A phenylalanine on a loop of the target, a methyltransferase small domain-containing protein from unclassified Theionarchaea, was the most distinctive residue of this site. It sat beside another phenylalanine and near a cluster of acidic side chains. The binder was a 124-residue nanobody, numbered sequentially here, as is the target.

Target: MLTIHTDPGVYGPEDDTFLLLEALRNEEFSGEGLEIGVGTGFIALNVCHHFKKVTGVDINPRAVELAVTNAHVNHIENVHFFESDLFSRVDGIFDVIICNPPYVPADENVVSVEDVAYHGGEDGRQVIDKFLVQFPQYLAPAGKVYLLQSSLSGIEKTVHTLKKMGFSSVIIARQKLFFEELVVFKIKEEE

Starting nanobody: QVQLQESGGGLVQAGGSLRLSCATSTHILSISAMAWFRQAPGKEREFVAVLSRRGGITDYANSVKNRFTISRDNAKNTVYLQMNSLKPEDTAVYYCAAETRSYSGGEINYYLNWGQGTQVTVSS

Computed backbone of the complex, before any changes:
């Protein structure tokens, strides 16, 4: 249905991307959407018809260019893509926030732009922890967050951190790989 | 099928360091995880370290934590195992493994492709 061009310098759709999309297809959305780590635009472009507008950001400017191209190719106009390190250049409040870390800020040990997309820090939590601290400022009342995470990067730590922040989390999708399990969290503010 | 070639094994004194390499025939970013296993004489093959494609997410066997580091060089399609503070009990054949997938009958299956191994011997 959608035509998604790929580029070796941009993290393309993979097992994690497909798991996240499948989880989002079962959800009801409206209002403003935000994707942190937009990549090729695969997620944003597949879900944008549920939203008034979807904002997508990426630290990799090649990803932003590619996502814009993919929106144009598919005649999609209700998206806005730009470069940002997580929320650093994001303004506004969003009804839905979507994140698939291994989206990682630039690290002095990163060898290439592709490595930035794959680098998650020593324990795999560098991006996750920064995301968790920042997202509440951008979440609308009754808003929801969808976060993809590997079992190798501390599932229990994420649940504990969210609970401490006043947020509930439910795993709404899983996929078992050989060395890890991928999960999708649905996160919302507790009553 | 992914082909793997290990190198860098050899004889080293206890407390020394060694770096193993594993070259892949396929673009390394198309491989969902790369791992190292080892097999000492008379023992079963055991897990050592894994690196997920997902941005440096790693795991290590307890016996090697803080001494071994798995890493990769995407441009060279190569995974490394840096082994520091080596002990005689680290003596083994070290195998590289790639988690790959196949699509068959509408299902995705995950399996490991193995290299032929490289010998590491740590003398006391």
């Amino acid at each position: 249905m959608l035509t998604i061009h790929t580029d070796p310098g941009v993290y393309g759709p993979e097992d994690d991307t497909f798991l996240l999309l499948e989880a989002l297809r079962n959800e009801e959305f409206s209002g403003e959407g935000l994707e942190i780590g937009v990549g090729t635009g695969f997620i944003a472009l597949n879900v944008c018809h549920h939203f008034k507008k979807v904002t997508g950001v990426d630290i990799n400017p090649r990803a932003v260019e590619l996502a814009v191209t993919n929106a144009h190719v598919n005649h999609i106009e209700n998206v806005h893509f730009f470069e940002s390190d997580l929320f650093s250049r994001v303004d506004g409040i969003f009804d839905v926030i979507i994140c698939n870390p291994p989206y990682v800020p630039a690290d002095e040990n990163v060898v290439s732009v592709e490595d930035v997309a794959y680098h998650g820090g020593e324990d795999g939590r560098q991006v996750i922890d920064k995301f968790l601290v920042q997202f509440p400022q951008y979440l609308a009342p009754a808003g929801k967050v969808y976060l993809l995470q590997s079992s190798l990067s501390g599932i229990e730590k994420t649940v504990h951190t969210l609970k401490k922040m006043g947020f509930s989390s439910v795993i709404i999708a899983r996929q078992k790989l050989f060395f890890e399990e991928l999960v999708v969290f649905k996160i919302k503010e507790e009553e | 099928q992914v082909q793997l070639q290990e190198s860098g094994g050899g004889l080293v004194q206890a407390g020394g360091s060694l770096r193993l390499s594993c070259a892949t025939s396929t673009h390394i970013l198309s491989i969902s995880a790369m791992a190292w296993f080892r097999q000492a004489p008379g023992k079963e093959r055991e897990f050592v370290a894994v690196l997920s494609r997902r941005g440096g997410i790693t795991d290590y066997a307890n016996s090697v934590k803080n001494r071994f580091t798995i890493s990769r060089d995407n441009a060279k399609n190569t995974v490394y195992l840096q082994m520091n503070s080596l002990k005689p009990e680290d003596t083994a054949v070290y195998y590289c493994a790639a988690e790959t997938r196949s699509y068959s009958g509408g299902e995705i299956n995950y399996y490991l492709n193995w290299g032929q191994g490289t010998q590491v011997t740590v003398s006391s």

At the start, that phenylalanine, F179, lay against the binder's A33, A35, F37, F47, V50, E99 and L112. Each trial altered the incumbent, meaning the best design so far, and swaps were carried forward only if the variant improved on it. All structures and binding effects here were computed, and none is an experimental finding.

## Trial 1: L29S and V50I

The binder's L29, in CDR1, rested on target Y118, and V50, in CDR2, on target F179. Predicted binding by the L29S/V50I variant trailed that of the incumbent. No reliable pose emerged. Serine may have given up a greasy contact, or isoleucine may have crowded F179.

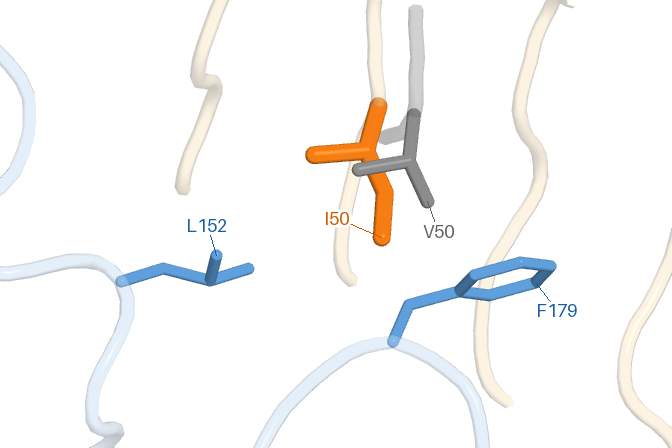
V50I near target L152 and F179, with the old side chain gray, the new one orange and target residues blue. Throughout, dashed lines are the polar contacts of just the one model drawn; the text counts only contacts that most of the models share.

## Trial 2: L29V and R54M

L29 touched target Y118. In CDR2, R54 formed a salt bridge with target D16, hydrogen-bonded to N100 and the P101 backbone, and leaned on P102. Put simply, L29V with R54M was predicted to make the binder stick less tightly. Its placement was uncertain, but methionine cannot reproduce arginine's charged, hydrogen-bonding tip, which is a plausible cost.

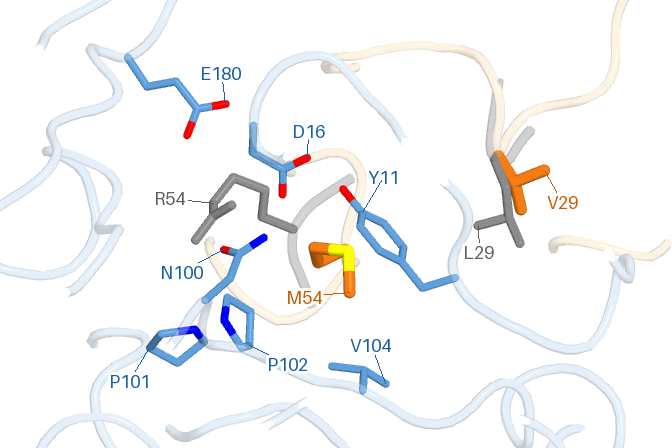
R54M and L29V, with target residues including D16, N100, P101 and P102.

## Trial 3: V50R and G56H

V50 lay against target F179, while G56, also in CDR2, grazed target Y118 and G121. The computed consequence of V50R and G56H was greatly weakened binding. The complex could not be modelled with confidence. A charge in the nonpolar surface around F179 could be costly, as could a ring where glycine had been.

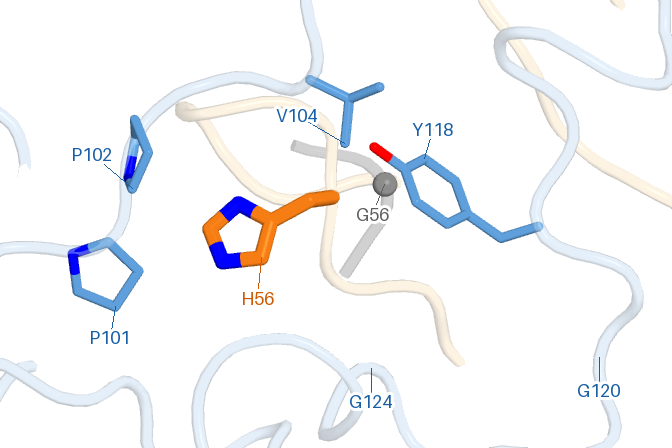
G56H near target P102, Y118 and G120.

## Trial 4: I57V and L112Y

I57 in CDR2 contacted target L152, and L112 in CDR3 contacted target F178 and F179. Modelled binding by the I57V/L112Y variant fell far behind the incumbent's. No trustworthy pose resulted. Valine shortens one hydrophobic contact and tyrosine adds bulk and a hydroxyl to the other, so either might have spoiled the fit.

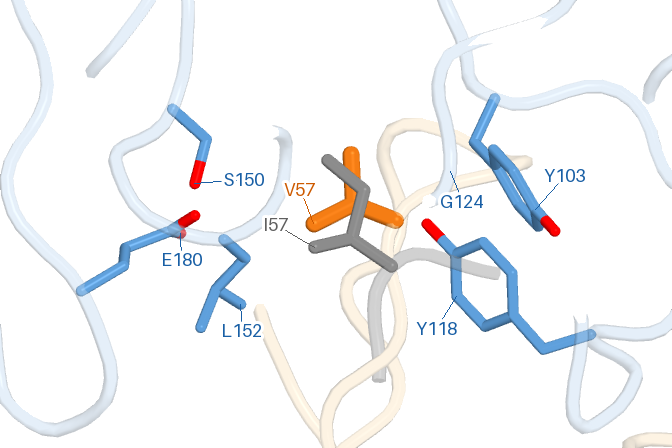
I57V near target Y103, S150 and L152.

## Trial 5: A33S, S52I and S102R

A33 in CDR1 touched target F179, S52 in CDR2 hydrogen-bonded to target E180, and S102 in CDR3 had no steady partner. In short, A33S, S52I and S102R were expected to loosen the binder's hold. The pose was unresolved. Possible causes include a hydroxyl beside F179 and a bulky, branched side chain beside E180.

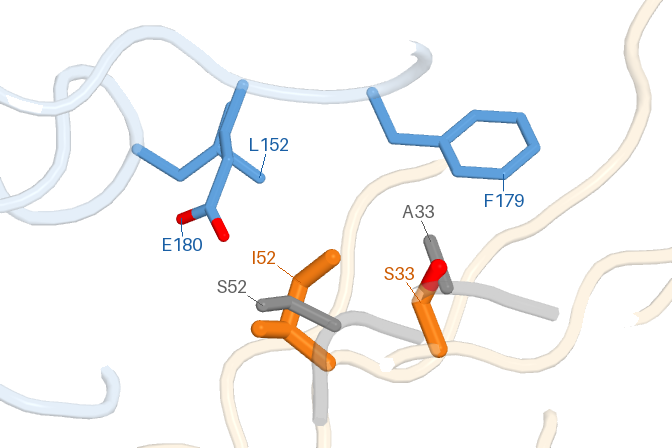
S52I and A33S with target L152, F179 and E180.

## Trial 6: A35L and G56D

A35, at the end of CDR1, sat against target F179, and G56 brushed target Y118 and G121. The predicted result of A35L and G56D was much weaker binding. There was no dependable pose to inspect. Leucine may have taken space that F179 needed, while aspartate added negative charge near an acidic site.

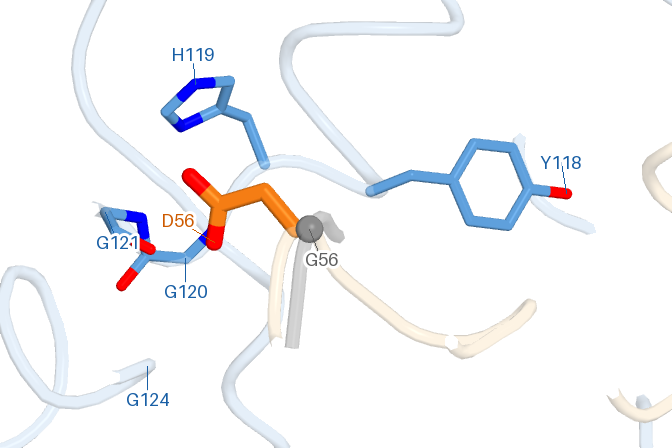
G56D, laid onto the earlier design's pose, near target Y118, H119 and G121.

## Trial 7: L29E and L112V

These leucines met target aromatics: L29 touched Y118, and L112 touched F178 and F179. Computed binding by the L29E/L112V variant lagged the incumbent's. The binder found no convincing position. Glutamate is a poor substitute for a greasy contact, and valine may have been too short to cover the phenylalanines.

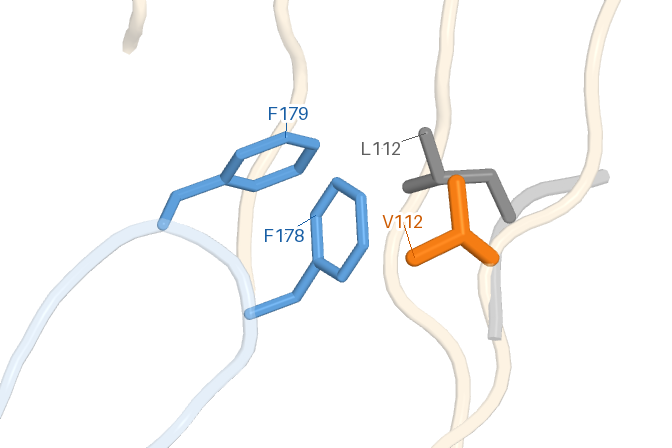
L112V beside target F178 and F179.

## Trial 8: R54D and R101M

R54 paired with target D16 and contacted N100 through P102, while R101 in CDR3 formed salt bridges with target E14 and D15. Put simply, R54D with R101M was predicted to make the binder stick far less tightly. No pose was credible. Aspartate at 54 could have turned attraction to D16 into repulsion, although the pairing at 101 was removed too.

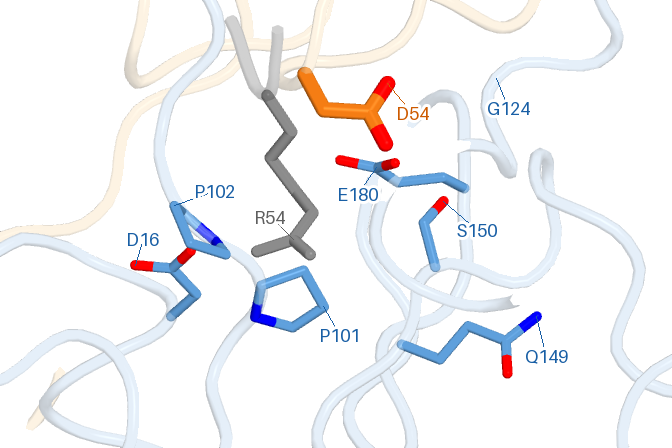
R54D near target D16, P101, P102 and E180.

## Trial 9: G55A and Y111K

G55 in CDR2 skimmed target P102 and Y118, and Y111 in CDR3 had no consistent contact. The modelled consequence of G55A and Y111K was strengthened binding, and this variant became the incumbent.

A55 only grazed target P102, Y103, V104 and G124, and K111 still had no steady partner, so their own contacts did not explain the gain. The pose shifted, however. R53 gained a salt bridge with target D15, and R101 reached target L177 and paired with E180. In exchange, S52 lost its hydrogen bond to E180, and packing was lost between R53 and target E14 and between E99 and target F178.

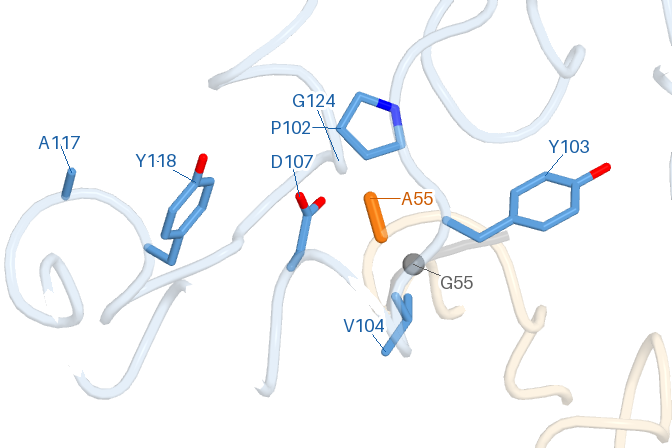
G55A near target P102, Y103, V104 and G124.

## Trial 10: S52A and R101F

S52 now only brushed target L152 and E180. R101 lay against target D15, L177 and E180, with salt bridges to both acids. Predicted binding by the S52A/R101F variant far surpassed that of the incumbent, which it replaced.

A52 stayed marginal, while F101 settled against target E14, D15 and F18. In the shifted pose, S32 hydrogen-bonded to target D15, R53 packed against E14 again, and E99 traded F179 for L177. The binder's I108 left target Q175 and L177. An aromatic ring against F18 may have been worth more than salt bridges, which must pay for shedding water, but S52A could have shared the credit.

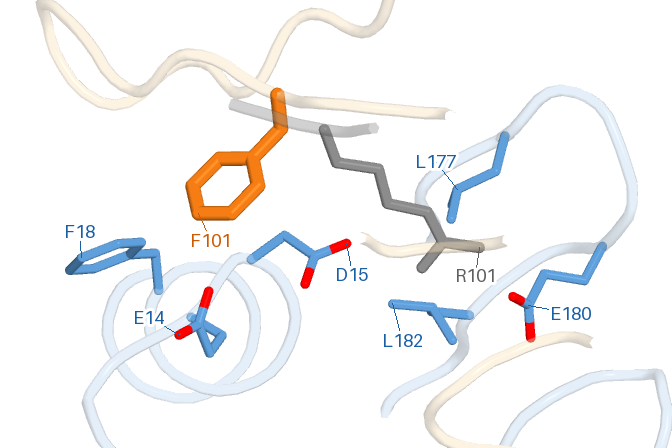
R101F with target E14, D15, F18 and E180.

## Trial 11: S32V, V50F and A55G

S32 in CDR1 hydrogen-bonded to target D15, V50 touched target F179, and A55 had come to rest on target L152. In short, S32V, V50F and A55G were expected to tighten the binder's hold, giving a new incumbent.

F50 spanned target L152 and F179. V32 made only slight contact with target D15 and L177, and the restored G55 with target Y103. The pose moved, easing a close approach between the like charges of binder E99 and target E180. That relief and the broader ring at 50 plausibly outweighed the lost hydrogen bond, though no swap was tested alone.

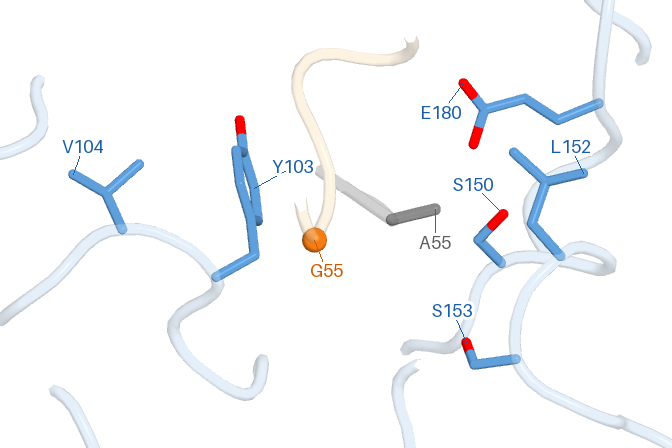
A55G near target Y103, V104 and L152.

## Trial 12: R53S, G55F and E99L

R53 in CDR2 formed salt bridges with target E14 and D15, and G55 grazed target Y103. E99 in CDR3 lay along target L177 and F178, hydrogen-bonding to the F178 backbone. The computed consequence of R53S, G55F and E99L was sharply weakened binding. The pose was indeterminate. Serine and leucine could not have kept those salt bridges and that hydrogen bond, and phenylalanine may have crowded the loop.

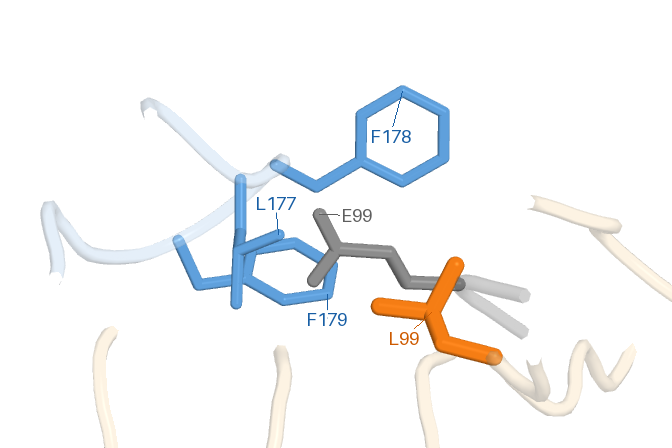
E99L beside target L177, F178 and F179.

## Trial 13: F50I and R54F

F50 covered target L152 and F179, and R54 now rested on target D16 and L182. Modelled binding by the F50I/R54F variant trailed the incumbent's by a wide margin.

I50 kept F179 but lost L152, and F54 met target Y11 and D16. As the pose shifted, A33 left target F179, binder Y103 stopped packing against target E22, and E99 again approached target E180. This fitted the idea that a ring at 50 helped seat the binder, though losing a positive charge near D16 may also have hurt.

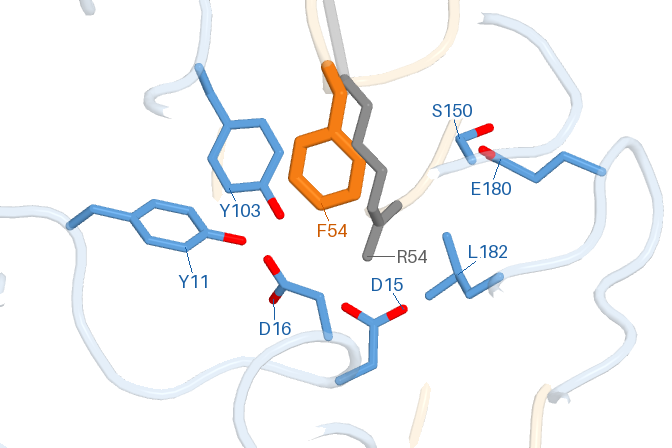
R54F with target Y11, D16 and L182.

## Trial 14: A33P, R54M and G55N

A33 touched target F179, R54 lay on target D16 and L182, and G55 skimmed target Y103. Put simply, A33P, R54M and G55N were predicted to make the binder stick much less tightly. No reliable placement was found. Proline might have distorted the backbone beside F179, and methionine again removed the charge at 54.

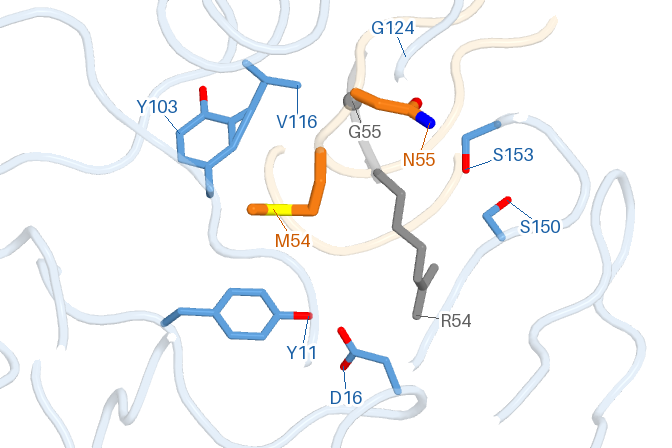
R54M and G55N near target Y11, D16 and Y103.

## Trial 15: Y103D and I108M

In CDR3, the binder's Y103 lay against target F18 and E22 and hydrogen-bonded to E22. I108 touched target D15, F18 and L19, and its backbone hydrogen-bonded to Q175. The predicted result of Y103D and I108M was weakened binding.

D103 found no steady partner. M108 contacted target D15, L19 and Q175, but lost F18 and the hydrogen bond. The pose shifted, bringing V32 onto target L177 and R54 onto S150, while E99 left L177. Uncovering F18 and putting an acid near E22 probably outweighed those new contacts.

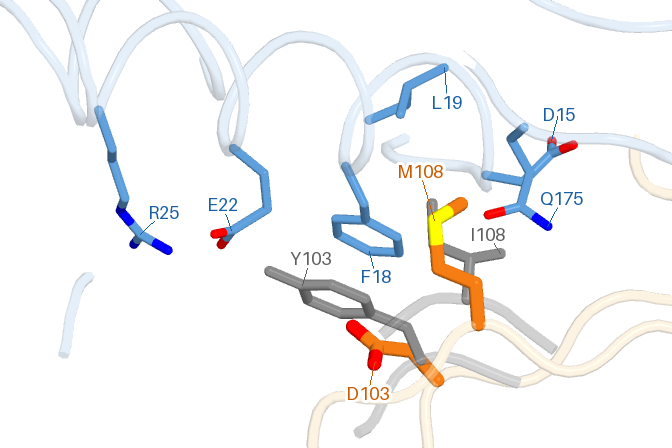
I108M and Y103D with target F18, L19, E22 and Q175.

## Trial 16: E99N and L112G

E99 touched target L177 and F178 and bonded to the F178 backbone, while L112 covered target F178 and F179. Computed binding by the E99N/L112G variant fell far short of the incumbent's. Its pose remained uncertain. Asparagine may have been too short for the backbone bond, and glycine left no side chain for the phenylalanines.

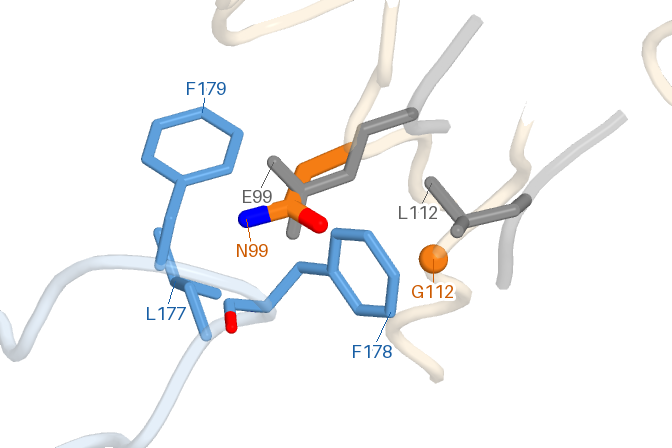
E99N and L112G beside target L177, F178 and F179.

## Trial 17: L29Y, R54D and G106R

L29 no longer had a steady contact, R54 lay on target D16 and L182, and G106 in CDR3 grazed target E22. In short, L29Y, R54D and G106R were expected to loosen the binder's hold greatly. No convincing pose emerged. Repulsion between D54 and target D16 was again a plausible cause, though the other swaps could have contributed.

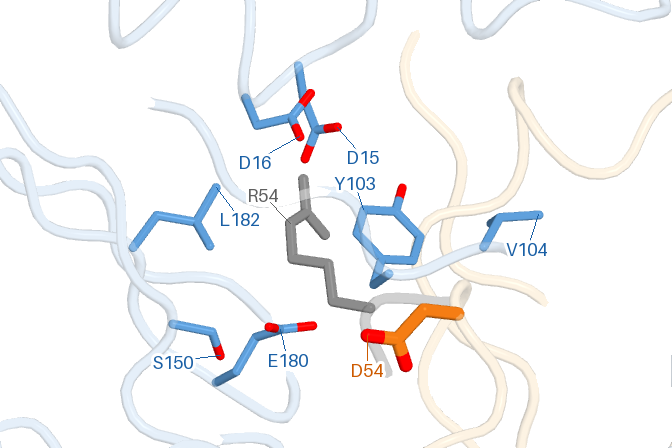
R54D, laid onto the earlier design's pose, near target D15, D16 and L182.

## What the predictions favor

The best design came from trial 11. It carried S32V, V50F, S52A, R101F and Y111K, had a confidently modelled interface, and was predicted to bind far better than the start.

Final nanobody: QVQLQESGGGLVQAGGSLRLSCATSTHILSIVAMAWFRQAPGKEREFVAFLARRGGITDYANSVKNRFTISRDNAKNTVYLQMNSLKPEDTAVYYCAAETFSYSGGEINYKLNWGQGTQVTVSS

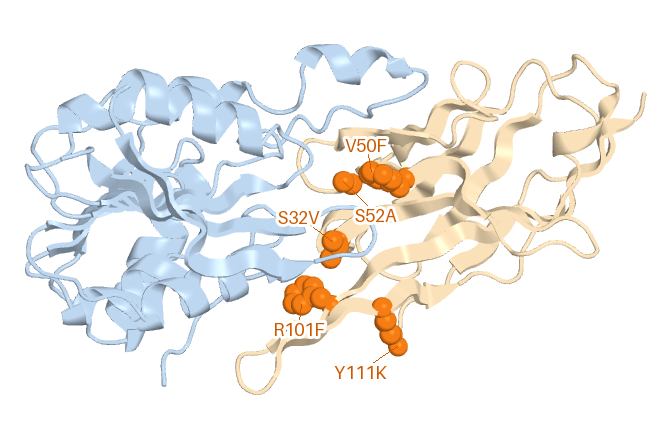
The final complex, with the target pale blue, the binder pale orange and side chains that differ from the start as orange spheres.

The predictions favored a nonpolar cradle for target F179: small alanines at binder positions 33 and 35, framework F37 and F47, and L112, which also covered F178. A phenylalanine at 50 extended this surface to target L152, alongside I57. Binder E99 held the F178 backbone, apparently best when kept clear of target E180.

On the target's helical side, the favored arrangement put binder F101, Y103 and I108 around F18, with hydrogen bonds from binder Y103 to E22, Y110 to D15, and the I108 backbone to Q175. Binder R53 paired with target E14 and D15, and R54 lay beside D16. The acidic patch did not need arginine everywhere, as F101 showed.

Because swaps always came in groups, the warnings are inferences. The predictions argued against replacing R54, adding acids near target D16 or E22, putting polar groups in the F179 cradle, resizing L112, and adding bulk at binder positions 35, 55 or 56.